Mutating a minibinder against ATP synthase subunit F

The target was ATP synthase subunit F from Bacillota, or possibly one domain of it. The binding site combined largely hydrophobic strands with neighbouring helices and loops. Every effect on binding described here was predicted by computation, as was every structure; nothing was measured.

Target sequence: MKMYLISDNIDTQIGMRLVGIDGCVAHDSETITAEIKKAVNDPELGILIFTEKAAAMVKEYLNHLKITLHTPLIIEIPDRHGSRDIANSINNMVQESIGLKL

Starting binder, 85 residues: SSRYKELLAIFFNAILKEDEPPEIAIKQAKQLIEFFKKLKEEAKDDPEGQKLISIFIKGAKFILKKREAGEPVTLESVFRFLASQ

Co-folded model of the target and the binder:
């Protein structure tokens, strides 16, 4: 079961690779659409993740896919600028997860 | 195993922050449950990972129940629910 990121920026792509999520950087709707088509044709893909800015470039197409596709799960992560914001978000998630007494 | 905690926290945070129409939000919760179930089967050689994924399935089902009822759900409320289990 795979996960894949389509990001508008390199900092988010690097940050997500630290937690094991592979991805690409794409800057226009045509490139993003091509990546989407490859991703949804992959039967092993369970989650397809977008930065908000990347999703905005293909908003109507993505909304259609959210309605029509059984897999993958399509989600958007907040568009944050700079690697510091990404690192802080990951650290906060880890600390919240550590707070669970499992 | 700590990798599972990070990944699951990322997915819960992302799905709970999205402002989707109710039917899409319900579908997303169902899709997350299915993904976690498949992830649990793939983690058959990691008993601690399986226990953690099982708890996160409970969290995703709580999200689904709240969304089907039209009730708000936050990361904090999911955390409180899981801690009470």
């Amino acid at each position: 079961m795979k996960m894949y990121l389509i990001s508008d920026n390199i900092d988010t792509q690097i940050g997500m690779r630290l937690v094991g999520i592979d991805g690409c950087v794409a800057h226009d709707s045509e490139t993003i659409t091509a990546e989407i088509k490859k991703a949804v044709n992959d039967p092993e893909l369970g989650i397809l993740i977008f930065t908000e800015k990347a999703a905005a470039m293909v908003k109507e197409y993505l909304n259609h896919l959210k309605i029509t596709l059984h897999t993958p799960l399509i989600i958007e992560i907040p568009d944050r600028h700079g690697s510091r914001d990404i690192a802080n978000s990951i650290n906060n998630m880890v600390q919240e997860s550590i707070g669970l007494k499992l | 195993s700590s990798r599972y905690k990070e990944l699951l926290a990322i997915f819960f945070n992302a799905i709970l922050k999205e402002d989707e129409p109710p039917e899409i939000a319900i579908k997303q919760a169902k899709q997350l449950i299915e993904f976690f179930k498949k992830l649990k089967e793939e983690a058959k050689d990691d008993p601690e990972g399986q226990k953690l994924i099982s708890i996160f399935i409970k969290g995703a089902k709580f999200i689904l129940k709240k969304r089907e009822a039209g009730e708000p759900v936050t990361l904090e409320s999911v955390f409180r629910f899981l801690a009470s289990q």

Each step mutated the binder's parent sequence, meaning the best design up to that point. Mutations were carried forward only where stated.

Step 1. I10->V/L32->Y was predicted to be severely damaging. On helix 1, I10 had grazed target M16 and V19, while L32 on helix 2 had rested against target L73. The variant could not be placed reliably. Valine may have been too short or tyrosine too bulky, but their effects were not separable.

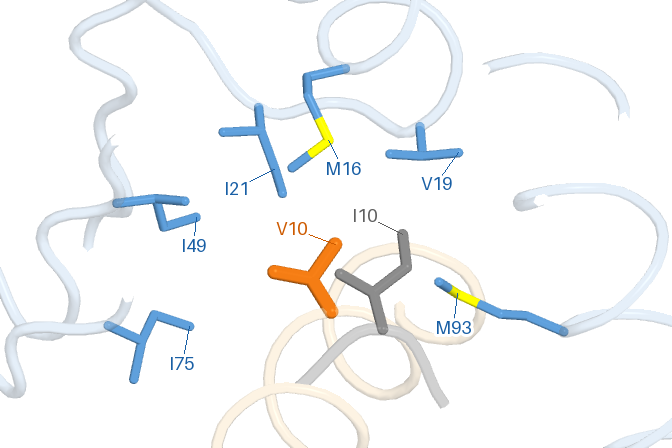
I10->V laid onto the parent's pose, with the old side chain gray, the new one orange and target residues, including M16 and V19, blue. Throughout, dashed lines are the polar contacts of just the one model drawn; the discussion ignores those that don't recur across predictions.

Step 2. K27->H was predicted to impair binding. From helix 2, lysine had hydrogen-bonded to the target backbone at K66, I67 and L69. Histidine touched I67 but kept only the L69 bond, and a new bond from binder Q31 to the backbone of target P72 did not compensate. Lysine's long reach and ammonium tip probably suited these clustered carbonyls better.

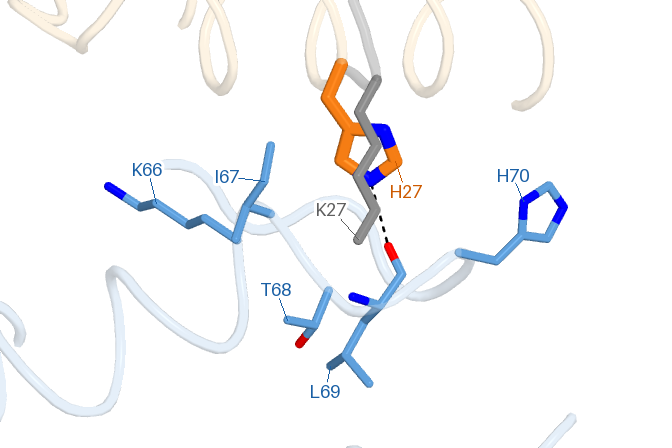
K27->H beside target K66, I67 and L69.

Step 3. With E20->W/Q31->I, the modelled interface deteriorated sharply. Loop residue E20 had formed a salt bridge with target K66, and Q31 on helix 2 had bonded to the backbone of target L69 and H70. No dependable pose emerged. The hydrophobic replacements presumably gave up these polar links, though neither could be blamed individually.

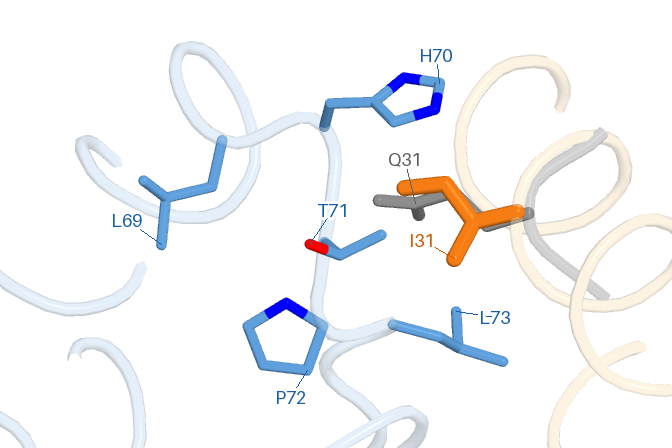
Q31->I laid onto the parent's pose near target L69, H70 and L73.

Step 4. E18->R/Q28->K was predicted to destabilize the complex greatly. E18, in the loop after helix 1, had bonded to the backbone of target E76, and Q28 on helix 2 to that of target I74. Longer, positive side chains may have fitted poorly there, but the variant's placement was too uncertain to tell.

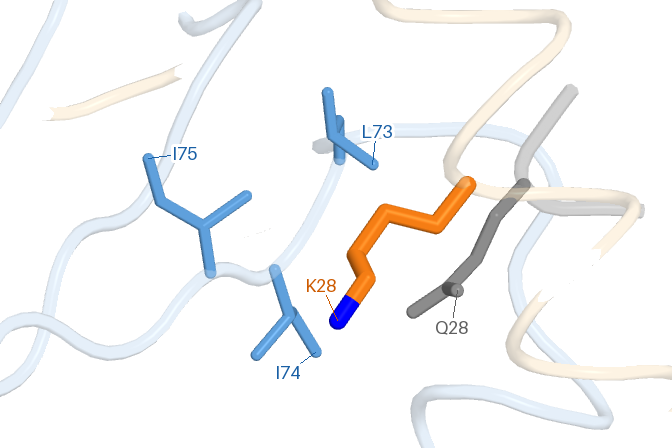
Q28->K with target L73, I74 and I75.

Step 5. E18->Q was predicted to improve binding and entered the parent sequence. Glutamine kept the hydrogen bond to the backbone of target E76, although glutamate's packing against target I75 and E76 lapsed. The likely benefit was removing a negative charge beside an acidic residue while preserving side-chain length.

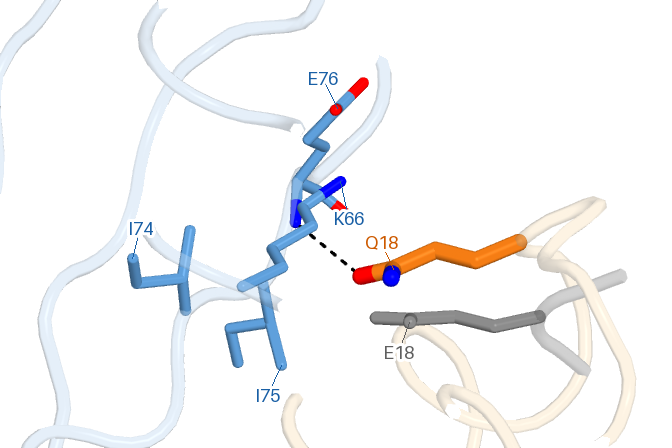
E18->Q next to target I75 and E76.

Step 6. N13->L/K17->W, both on helix 1, was predicted to be harmful. Position 13 shifted from target I86 to S89, and tryptophan reached target P78, whereas lysine had lacked a stable partner. Binder F79 also lost target I90. These exchanges did not clearly explain the decline.

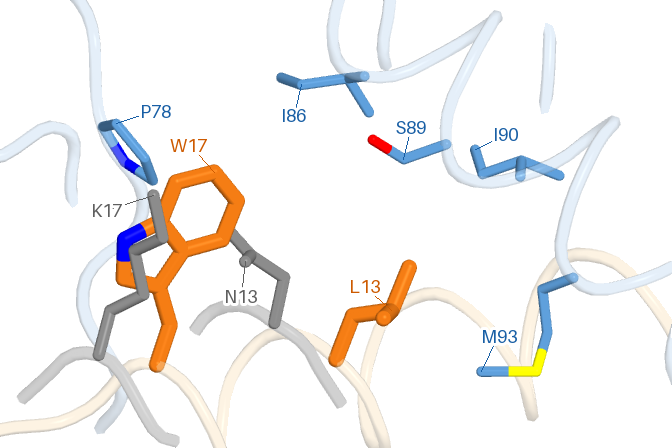
N13->L/K17->W among target P78, I86 and S89.

Step 7. Q18->S/Q31->R was predicted to impair binding badly. Serine, probably too short, lost the bond to the backbone of target E76. Arginine still bonded to target H70 and touched L73, but binder K27 lost its bond to target K66. The missing backbone bonds were a plausible cause, with each mutation's share unresolved.

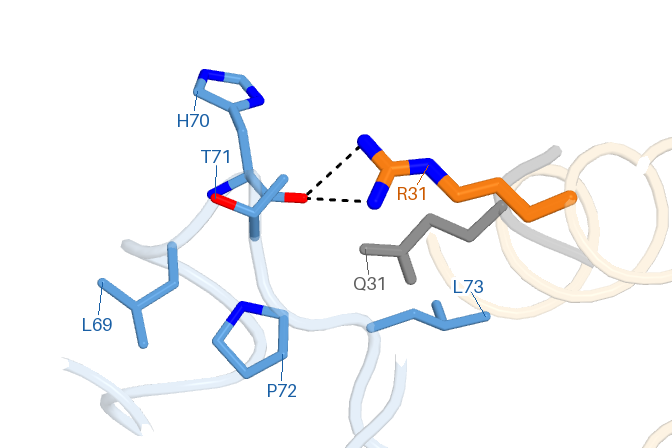
Q31->R alongside target H70 and L73.

Step 8. L7->F was predicted to be tolerated, without benefit. On helix 1, phenylalanine retained leucine's contacts with target M3 and I21 but gave up V19, while binder I15 picked up target L73. This looked like an even trade of hydrophobic contacts.

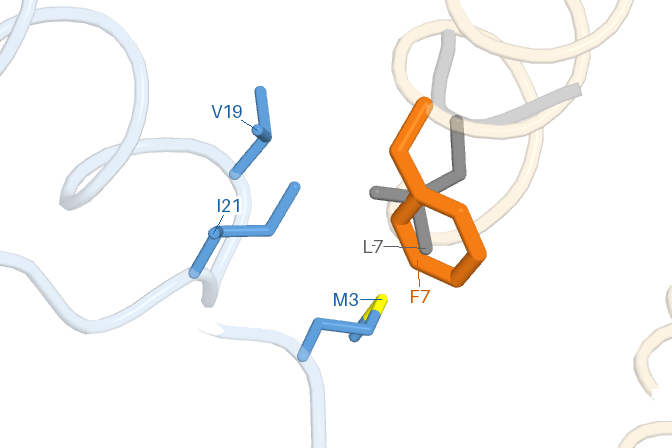
L7->F facing target M3, V19 and I21.

Step 9. For I24->K/K27->W, the predicted damage was large. These helix 2 residues had worked side by side, I24 lying against target K66 and I67, and K27 bonding to the backbone there. No trustworthy pose was found. A new charge near target K66, or loss of the K27 ammonium group, could have been responsible.

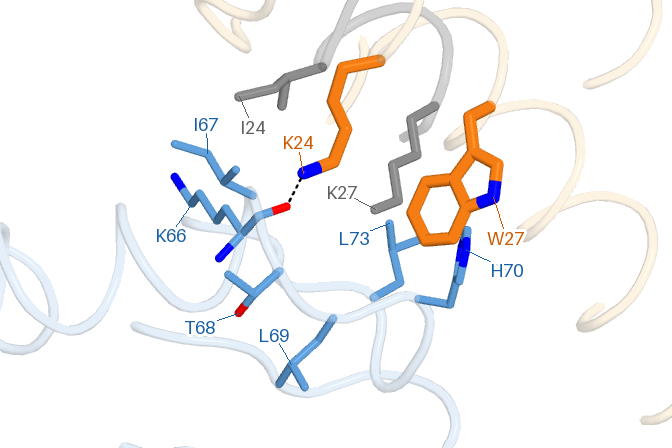
I24->K/K27->W near target K66, I67 and L69.

Step 10. K5->T/N13->M, on helix 1, was predicted to be harmless. K5 had only brushed target N91 and Q95, whereas threonine met V94. Methionine kept asparagine's contact with target I86 and added I90. The extra nonpolar contact brought no clear advantage.

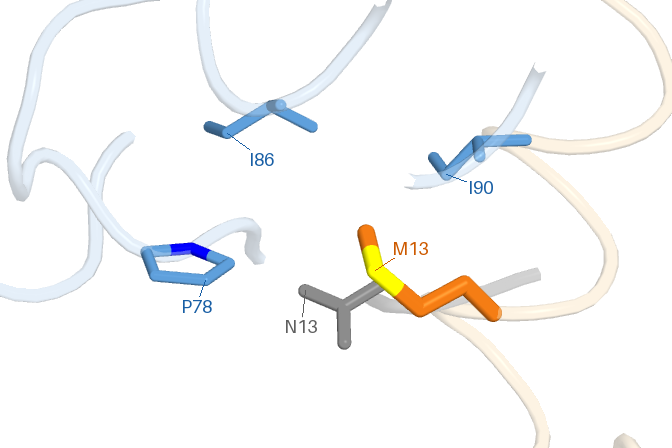
N13->M with target P78, I86 and I90.

Step 11. With L7->F/F11->I, the modelled interface improved, and both mutations were kept. F7 again touched target M3 and I21. I11, a turn along helix 1, held target M3, I47, I49 and I75 but released I21. Since L7->F alone had been neutral, F11->I made the difference, at least alongside F7. Perhaps the smaller residue left room for the neighbouring ring.

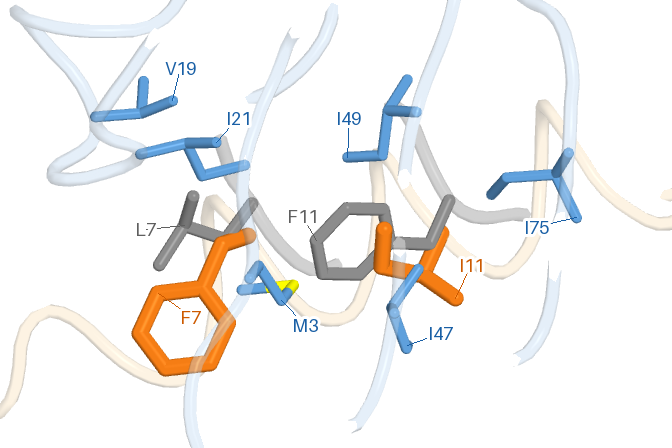
L7->F/F11->I against target M3, I21, I47, I49 and I75.

Step 12. E42->F/I55->V left predicted binding about unchanged. On helix 2, phenylalanine lost glutamate's hydrogen bond to the backbone of target M1 and scarcely reached that residue. On helix 3, valine met target I98, where isoleucine had made no lasting contact. Either both effects were small or they cancelled.

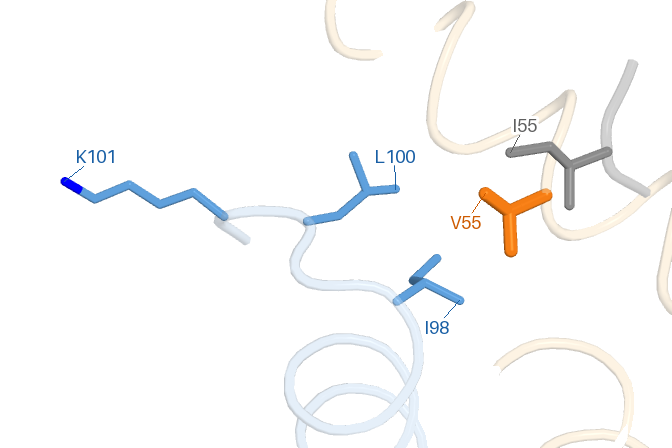
I55->V near target I98 and L100.

Step 13. L32->I was predicted to be strongly destabilizing. Both isomers contacted target L73, although binder I11 lost target I49. The contacts alone hardly explained so large an effect. Isoleucine branches closer to the backbone than leucine, which may have disturbed helix 2 or its fit against helix 1.

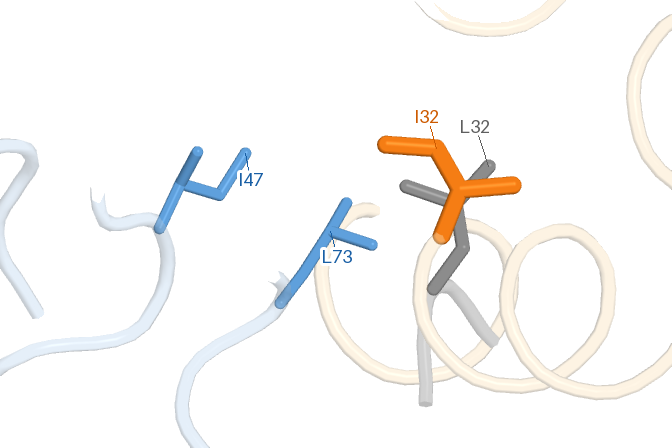
L32->I beside target I47 and L73.

Step 14. E6->K/K38->I was predicted to be tolerated. Position 6, on helix 1, exchanged target V19 and I90 for N91, while isoleucine on helix 2 preserved lysine's contact with target M1. That contact apparently needed only a hydrocarbon surface, which either side chain could supply.

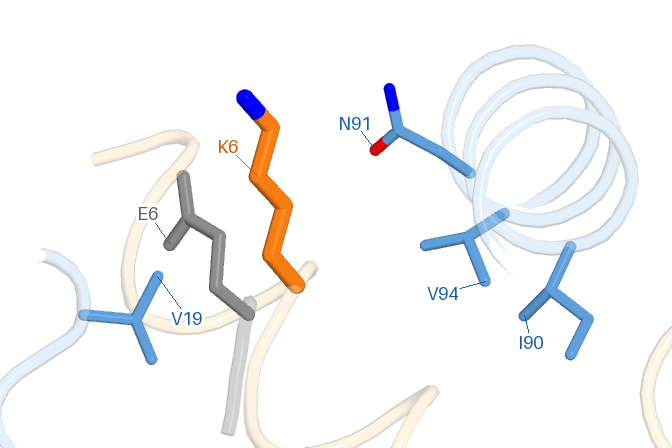
E6->K among target V19, I90 and N91.

Step 15. F56->Y/F79->L was predicted to be advantageous, and the pair joined the parent sequence. On helix 4, F79 had touched only target S97, while leucine also reached M93 and V94, suggesting a snugger fit. Position 56 on helix 3 went from no steady contact to skimming target N91 and V94. Binder E6 also gained a salt bridge with target R84. Neither mutation was tested alone.

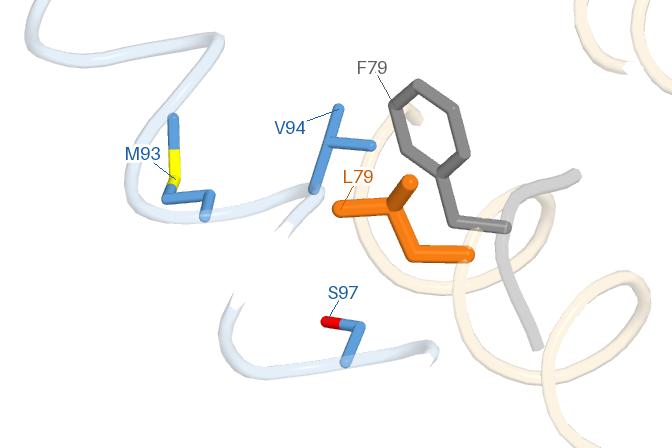
F79->L against target M93, V94 and S97.

Step 16. E34->N was predicted to be neutral. The shorter side chain on helix 2 lost its hydrogen bond to target H70, and binder I10 slipped off target V19. That bond seemed dispensable, as polar contacts often are when water can replace them.

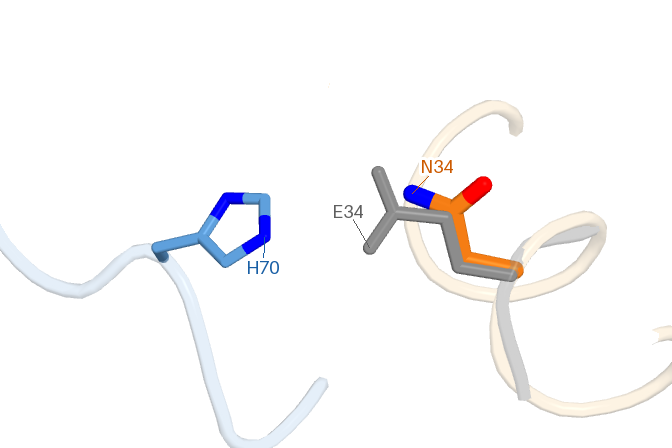
E34->N with target H70.

Step 17. After I10->A, the modelled interface deteriorated greatly. Isoleucine had nestled among target M16, V19, G82 and A87, whereas alanine only grazed A87. Binder E6 also lost target A87, and binder Q31 its bond to target L69. Trimming the side chain to a methyl group probably left a hydrophobic pocket unfilled.

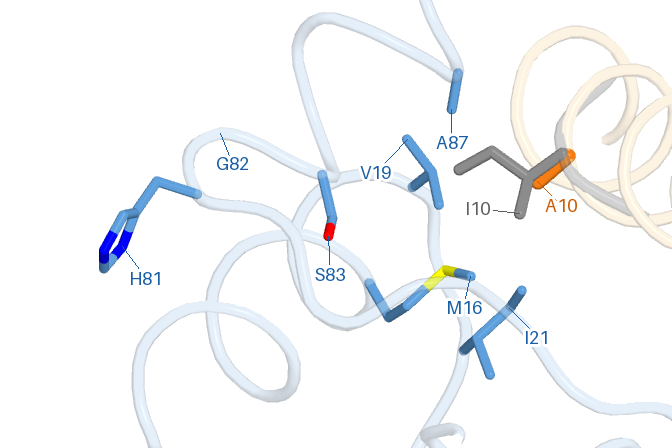
I10->A surrounded by target M16, V19, G82 and A87.

Step 18. L32->T/K38->F was predicted to be very harmful. Threonine all but lost target L73, while phenylalanine maintained the contact with target M1. Binder I11 lost target M3, and a new bond from binder Y56 to target N91 brought no rescue. Given step 13, small, polar, branched threonine was the likelier cause, though it was not isolated.

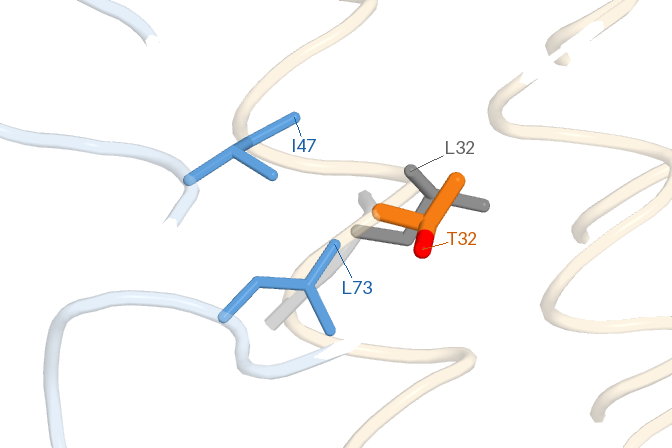
L32->T near target I47 and L73.

The best design came from step 15 and carried L7->F/F11->I/E18->Q/F56->Y/F79->L. It was predicted to bind far better than the start, with a confidently modelled interface.

Final sequence: SSRYKEFLAIIFNAILKQDEPPEIAIKQAKQLIEFFKKLKEEAKDDPEGQKLISIYIKGAKFILKKREAGEPVTLESVLRFLASQ

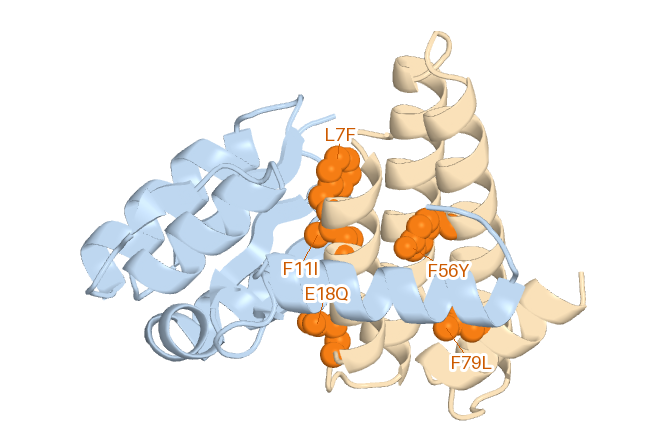
The final complex, with the target pale blue, the binder pale orange and side chains changed from the start as orange spheres.

The predictions favored a closely fitted hydrophobic centre. Binder position 10 needed bulk like isoleucine's against target M16 and V19. Binder F7 and I11 worked as a pair over target M3, I21, I47, I49 and I75, and position 32 preferred leucine against target L73. Binder L79, introduced together with Y56, extended the packing along target M93, V94 and S97.

Around that centre, the predictions favored polar side chains able to reach the target backbone: neutral Q18 for target E76, K27 for target K66, I67 and L69, and, on evidence from paired mutations only, Q28 for target I74 and Q31 for target L69 and H70. Binder positions 5, 6, 34, 38, 42 and 55 appeared more forgiving. The changes to avoid, as modelled, were shrinking I10, reshaping L32 even conservatively, and replacing the backbone-bonding side chains at 18, 27, 28 and 31 with ones of different reach or chemistry.